The target is the archaeal 50S ribosomal protein L18e.

Target sequence: MKEKKENKNSKSAFWERAFSLLQKPRRSKKGMNLSRLSSITKEGDTVLVTDKLLGSGKMTHKLTIACDRFSASASALLKKAGCKVQSIAQLRKENPKGTGVMLVK

Starting nanobody, numbered sequentially along the chain: QVQLQESGGGLVQAGGSLRLSCAASGSISDFAYYTWYRQAPGKQREWVATMFSDDSTNYASSVEGRFTLSRDNAKNTVYLQMNSLKPEDTAVYYCNLRQDGDDYWGQGTQVTVSS

All structures and binding outcomes here are predictions, with no measured affinities behind them.

## Round 1: N58Y

Following N58Y, the nanobody is predicted to bind much more tightly. In CDR2, Asn58 only hydrogen-bonds to target Arg92. Tyrosine packs against target Ser10, Ser12, Trp15, Phe19 and Arg92 and hydrogen-bonds to the Pro96 backbone, probably because its ring and hydroxyl suit this partly aromatic, partly polar site. Binder Asp54 also gains a salt bridge to Arg92. This design becomes the baseline.

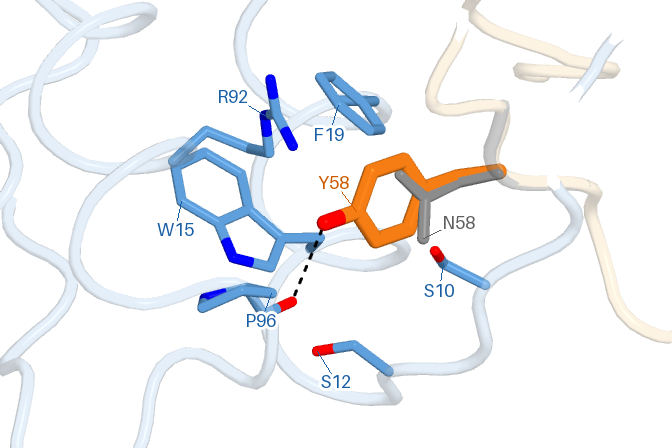
N58Y, with the old binder overlaid on the new pose, shows the old side chain in gray, the new in orange, and target residues including Trp15, Phe19, Arg92 and Pro96 in blue. Only one of the repeated predictions is pictured each time, with dashes for its possible hydrogen bonds; the description keeps to bonds found in a majority of the models.

## Round 2: Y58M

If Y58M is introduced, the predicted verdict is impairment. Methionine keeps only target Trp15 and Arg92 among tyrosine's partners, the pose shifts, and binder Asp54 loses its salt bridge. A flexible hydrophobic chain seems a poor substitute for the ring and hydroxyl.

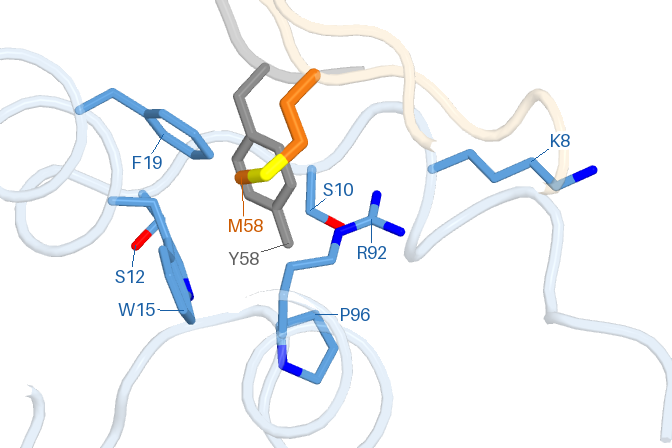
Y58M is shown with target Trp15, Phe19 and Arg92.

## Round 3: Y58L and D100G

Together, Y58L and D100G seem to hurt predicted binding. Like methionine, binder Leu58 packs only against target Trp15 and Arg92, and the pose shifts. In CDR3, Gly100 merely grazes target Asp68, as aspartate does, along with Arg69. Losing tyrosine is a plausible cause, but neither mutation is isolated.

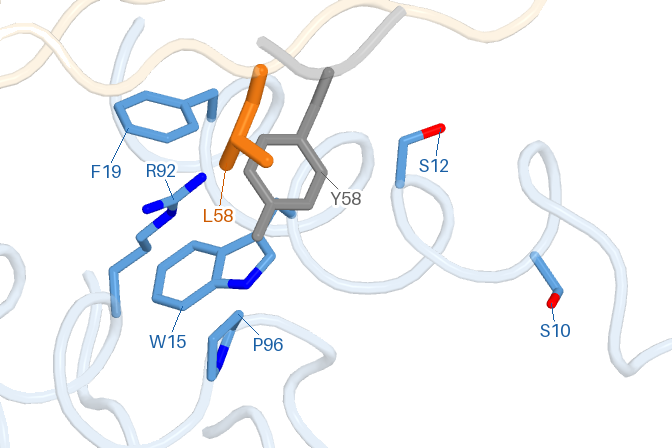
Y58L is shown with target Trp15, Phe19 and Arg92.

## Round 4: D100P

The predicted call for D100P is that binding is up. Proline packs against target Asp68, which aspartate only brushes, and binder Arg98 gains a hydrogen bond to the target Leu22 backbone. Proline may stiffen CDR3 while removing a negative charge beside another. The mutation joins the baseline.

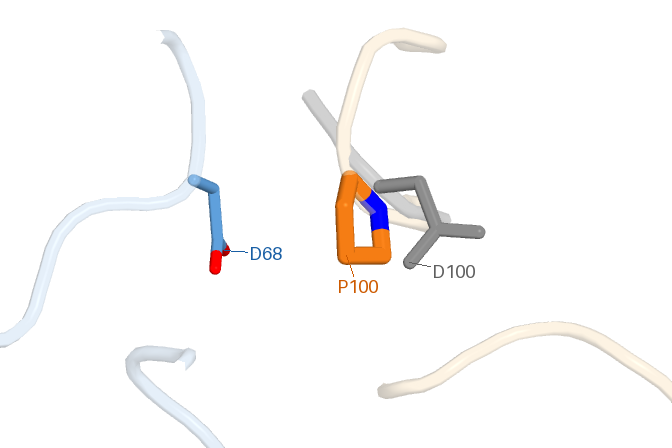
D100P is shown with target Asp68.

## Round 5: Y58A

The binder with Y58A is predicted to underperform the baseline by a wide margin. Alanine loses tyrosine's packing and hydrogen bond, scarcely reaching target Ser10 and Arg92. The pose shifts, and binder Asp54 and Ser56 lose their bonds to Arg92, suggesting that Tyr58 steadies its neighbors.

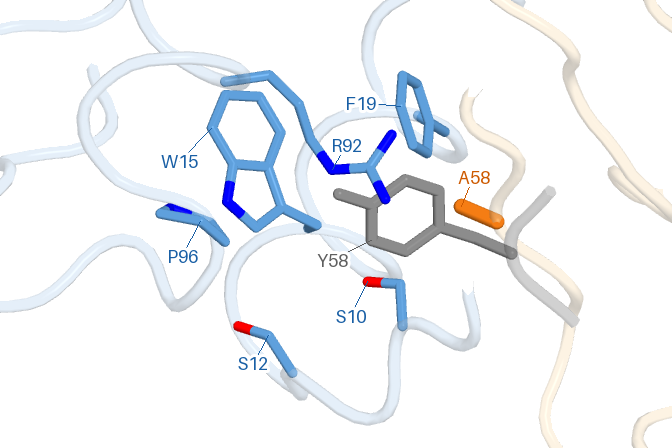
Y58A is shown with target Ser10, Trp15, Phe19 and Arg92.

## Round 6: A32R

Following A32R, the modelled complex shows strongly impaired binding. In CDR1, Ala32 makes only glancing contact with target Ala89, and the arginine variant cannot be placed reliably. A long, charged side chain may not fit, but the contacts do not establish why.

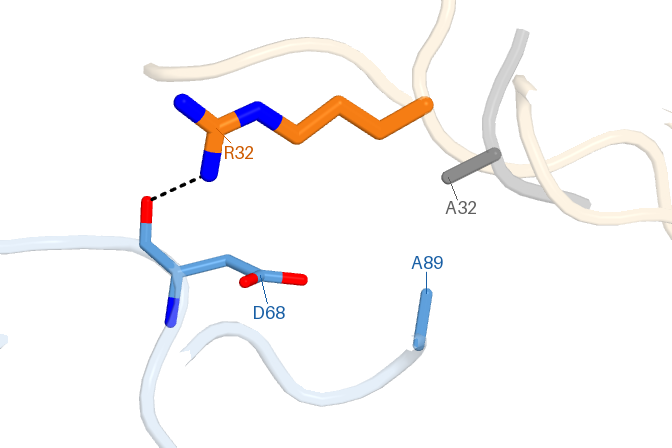
A32R is shown with target Asp68 and Ala89.

## Round 7: F52Y and Y58N

With F52Y and Y58N, the nanobody is expected to bind far less tightly. In the baseline, CDR2 residue Phe52 packs against target Phe19, Ala89 and Arg92, sharing partners with binder Tyr58. The variant has no dependable pose. Y58N undoes the first round's mutation, but this pairing cannot apportion the loss.

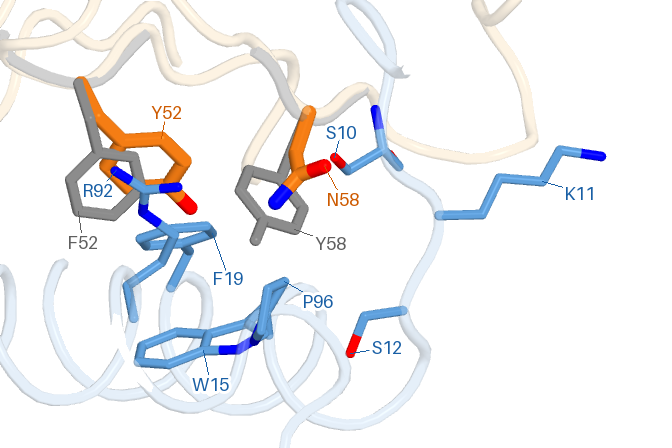
The F52Y and Y58N variant is overlaid on the earlier pose, with target Trp15, Phe19 and Arg92.

## Round 8: R98A

If R98A is introduced, the computed verdict is severe impairment. In CDR3, Arg98 packs against target Leu22 and hydrogen-bonds to its backbone. Alanine lacks both the reach and the side-chain donors, which may explain why no convincing pose emerges.

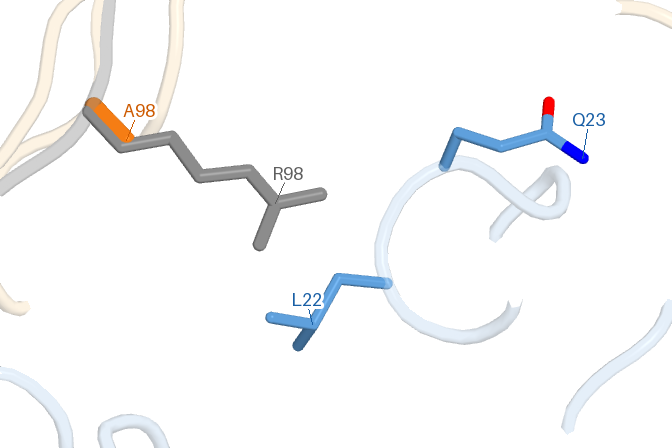
The R98A variant is overlaid on the earlier pose, with target Leu22 and Gln23.

## Round 9: F52Y

Alone, F52Y seems to hurt predicted binding greatly. Adding a hydroxyl is enough to leave the pose uncertain, even with binder Tyr58 present. The space phenylalanine fills among target Phe19, Ala89 and Arg92 may offer that hydroxyl neither room nor a partner.

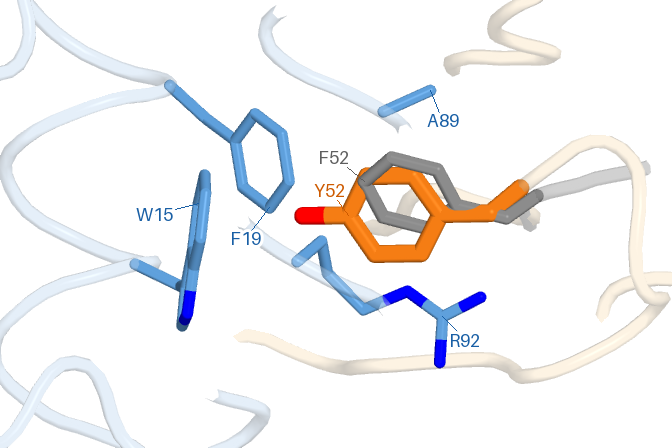
The F52Y variant is overlaid on the earlier pose, with target Phe19, Ala89 and Arg92.

## Round 10: D30S and S56L

For D30S with S56L, the predicted call is that binding is up. CDR1 position 30 has no persistent target contact before or after. In CDR2, Leu56 trades serine's hydrogen bond to target Arg92 for packing against Lys8, Ser10 and Arg92. Binder Asp55 and Tyr59 gain hydrogen bonds to the target Lys8 backbone and Asn7, respectively. Leucine may help seat the target's N-terminal strand, although neither mutation is tested alone. Both enter the baseline.

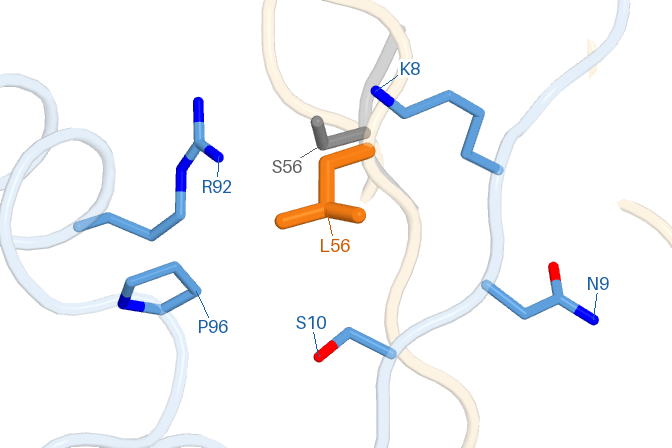
S56L is shown with target Lys8, Ser10 and Arg92.

## Round 11: F52L

The binder with F52L is expected to fall far short of the baseline. Leucine remains hydrophobic, yet no reliable pose results. Packing against target Phe19, Ala89 and Arg92 apparently depends on phenylalanine's size and flat shape as well.

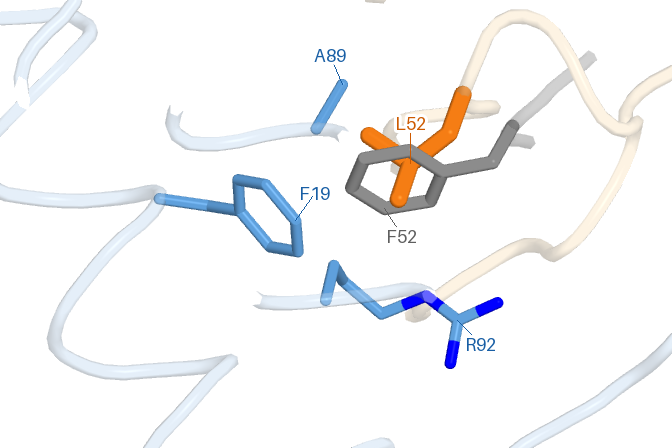
F52L is shown with target Phe19, Ala89 and Arg92.

## Round 12: D54Q

Following D54Q, the modelled complex shows sharply impaired binding. In CDR2, Asp54 forms a salt bridge with target Arg92. Glutamine is polar but longer and uncharged, and its variant cannot be positioned with confidence, suggesting that the charge pair matters.

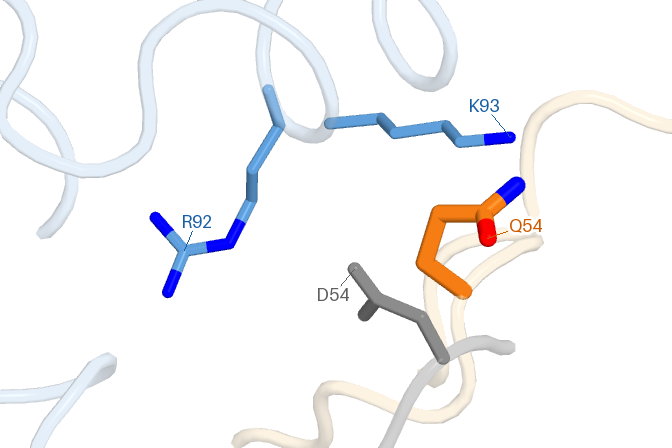
D54Q is shown with target Arg92 and Lys93.

## Round 13: F52E

With F52E, the nanobody is predicted to bind much less tightly, and its placement is uncertain. Glutamate could in principle pair with target Arg92, but it gives up the ring that packs there and probably puts a charge against nonpolar Phe19 and Ala89.

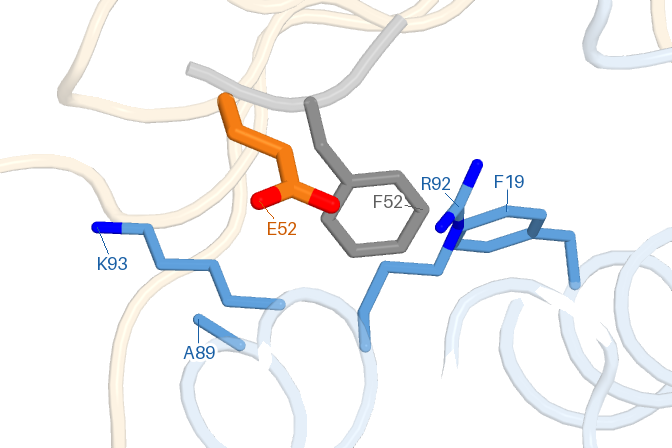
F52E is shown with target Phe19, Ala89 and Arg92.

## Round 14: D102E

If D102E is introduced, the predicted verdict is essentially no change. Neither acid holds a lasting target contact from this CDR3 position. Binder Asp55 loses its contacts with target Lys5 and Lys8 at no evident cost. The baseline keeps Asp102.

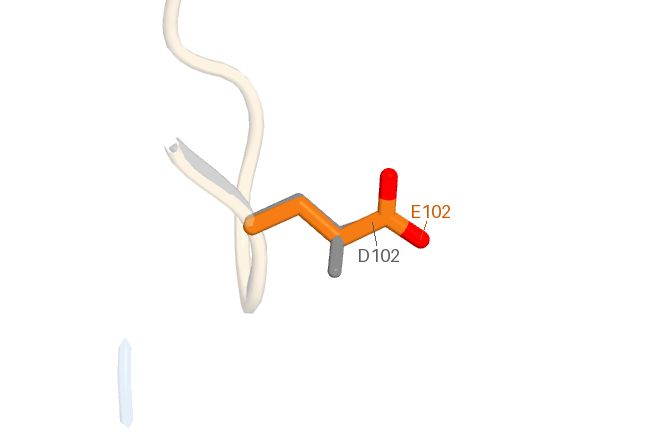
D102E is shown with no target residue near enough to draw.

## Round 15: D54W

The D54W mutation seems to hurt predicted binding badly, leaving no trustworthy pose. Tryptophan adds bulk and, like glutamine, cannot form a salt bridge with target Arg92. The missing negative charge is a likely shared cause.

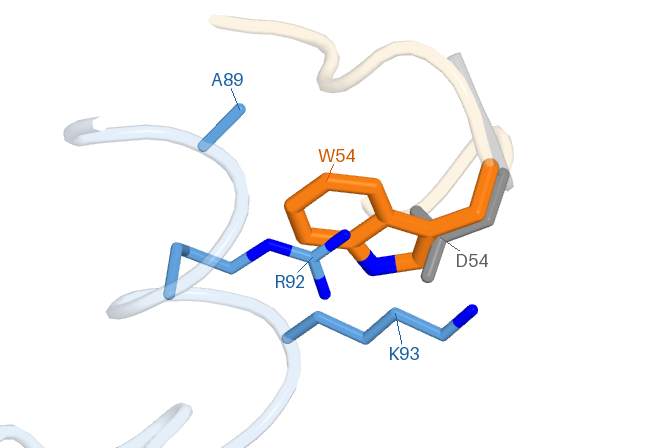
The D54W variant is overlaid on the earlier pose, with target Ala89, Arg92 and Lys93.

## Round 16: R98L

The computed call for R98L is that binding is far down. Leucine loses arginine's hold on target Leu22 and only skims Asp68. Binder Tyr37 and Gly101 lose hydrogen bonds to the target backbone at Phe19 and Asp68, while Ser61 gains bonds to target Glu16. As with alanine, arginine's length and donors appear to be missed.

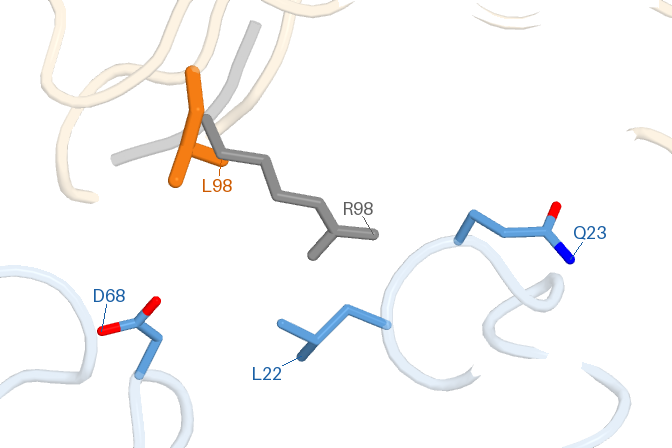
R98L is shown with target Leu22, Gln23 and Asp68.

## Round 17: P100F

The binder with P100F is predicted to underperform the baseline. Pro100 now only lightly touches target Asp68 and Ser87, whereas phenylalanine packs against both and Phe70. The added contacts do not explain the decline; losing proline's backbone restraint might.

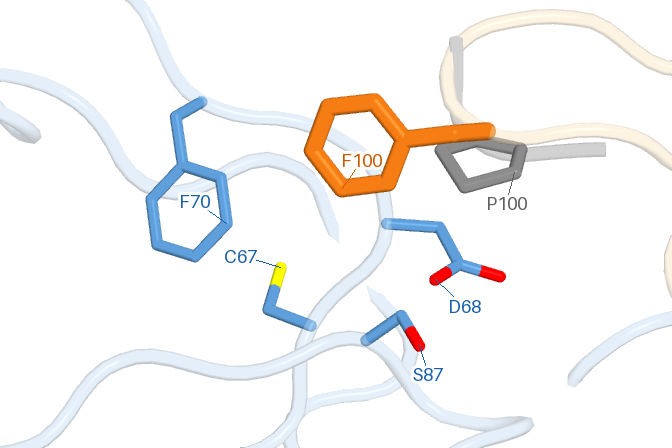
P100F is shown with target Asp68, Phe70 and Ser87.

## Final design

The best design is that of round 10, carrying D30S, S56L, N58Y and D100P. It has a confidently modelled interface and is predicted to bind far better than the starting nanobody.

Final sequence: QVQLQESGGGLVQAGGSLRLSCAASGSISSFAYYTWYRQAPGKQREWVATMFSDDLTYYASSVEGRFTLSRDNAKNTVYLQMNSLKPEDTAVYYCNLRQPGDDYWGQGTQVTVSS

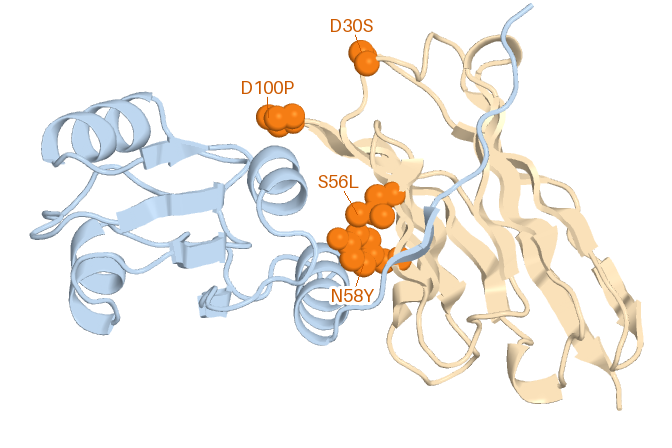
The final complex shows the target in pale blue, the binder in pale orange, and side chains that differ from the start as orange spheres.

The predictions favor a CDR2 built around the target's helical residues Trp15, Phe19 and Arg92. It needs tyrosine at binder position 58 for packing and backbone hydrogen bonding, phenylalanine at 52 for a close nonpolar fit, and aspartate at 54 to pair with Arg92. Leu56, favored together with Ser30, packs against the target's N-terminal strand, to which binder Thr57 pairs through its backbone.

In CDR3, the predictions favor the long, hydrogen-bonding Arg98 against target Leu22 and the rigid Pro100 near target Asp68. Framework residues Tyr37, Arg45, Trp47 and Trp105 cover the target helix from Glu16 to Gln23, though none is varied here.

The mutations to avoid are those that remove the ring at binder position 58, alter Phe52 even by a hydroxyl, neutralize Asp54, shorten Arg98, or place arginine at 32 or phenylalanine at 100.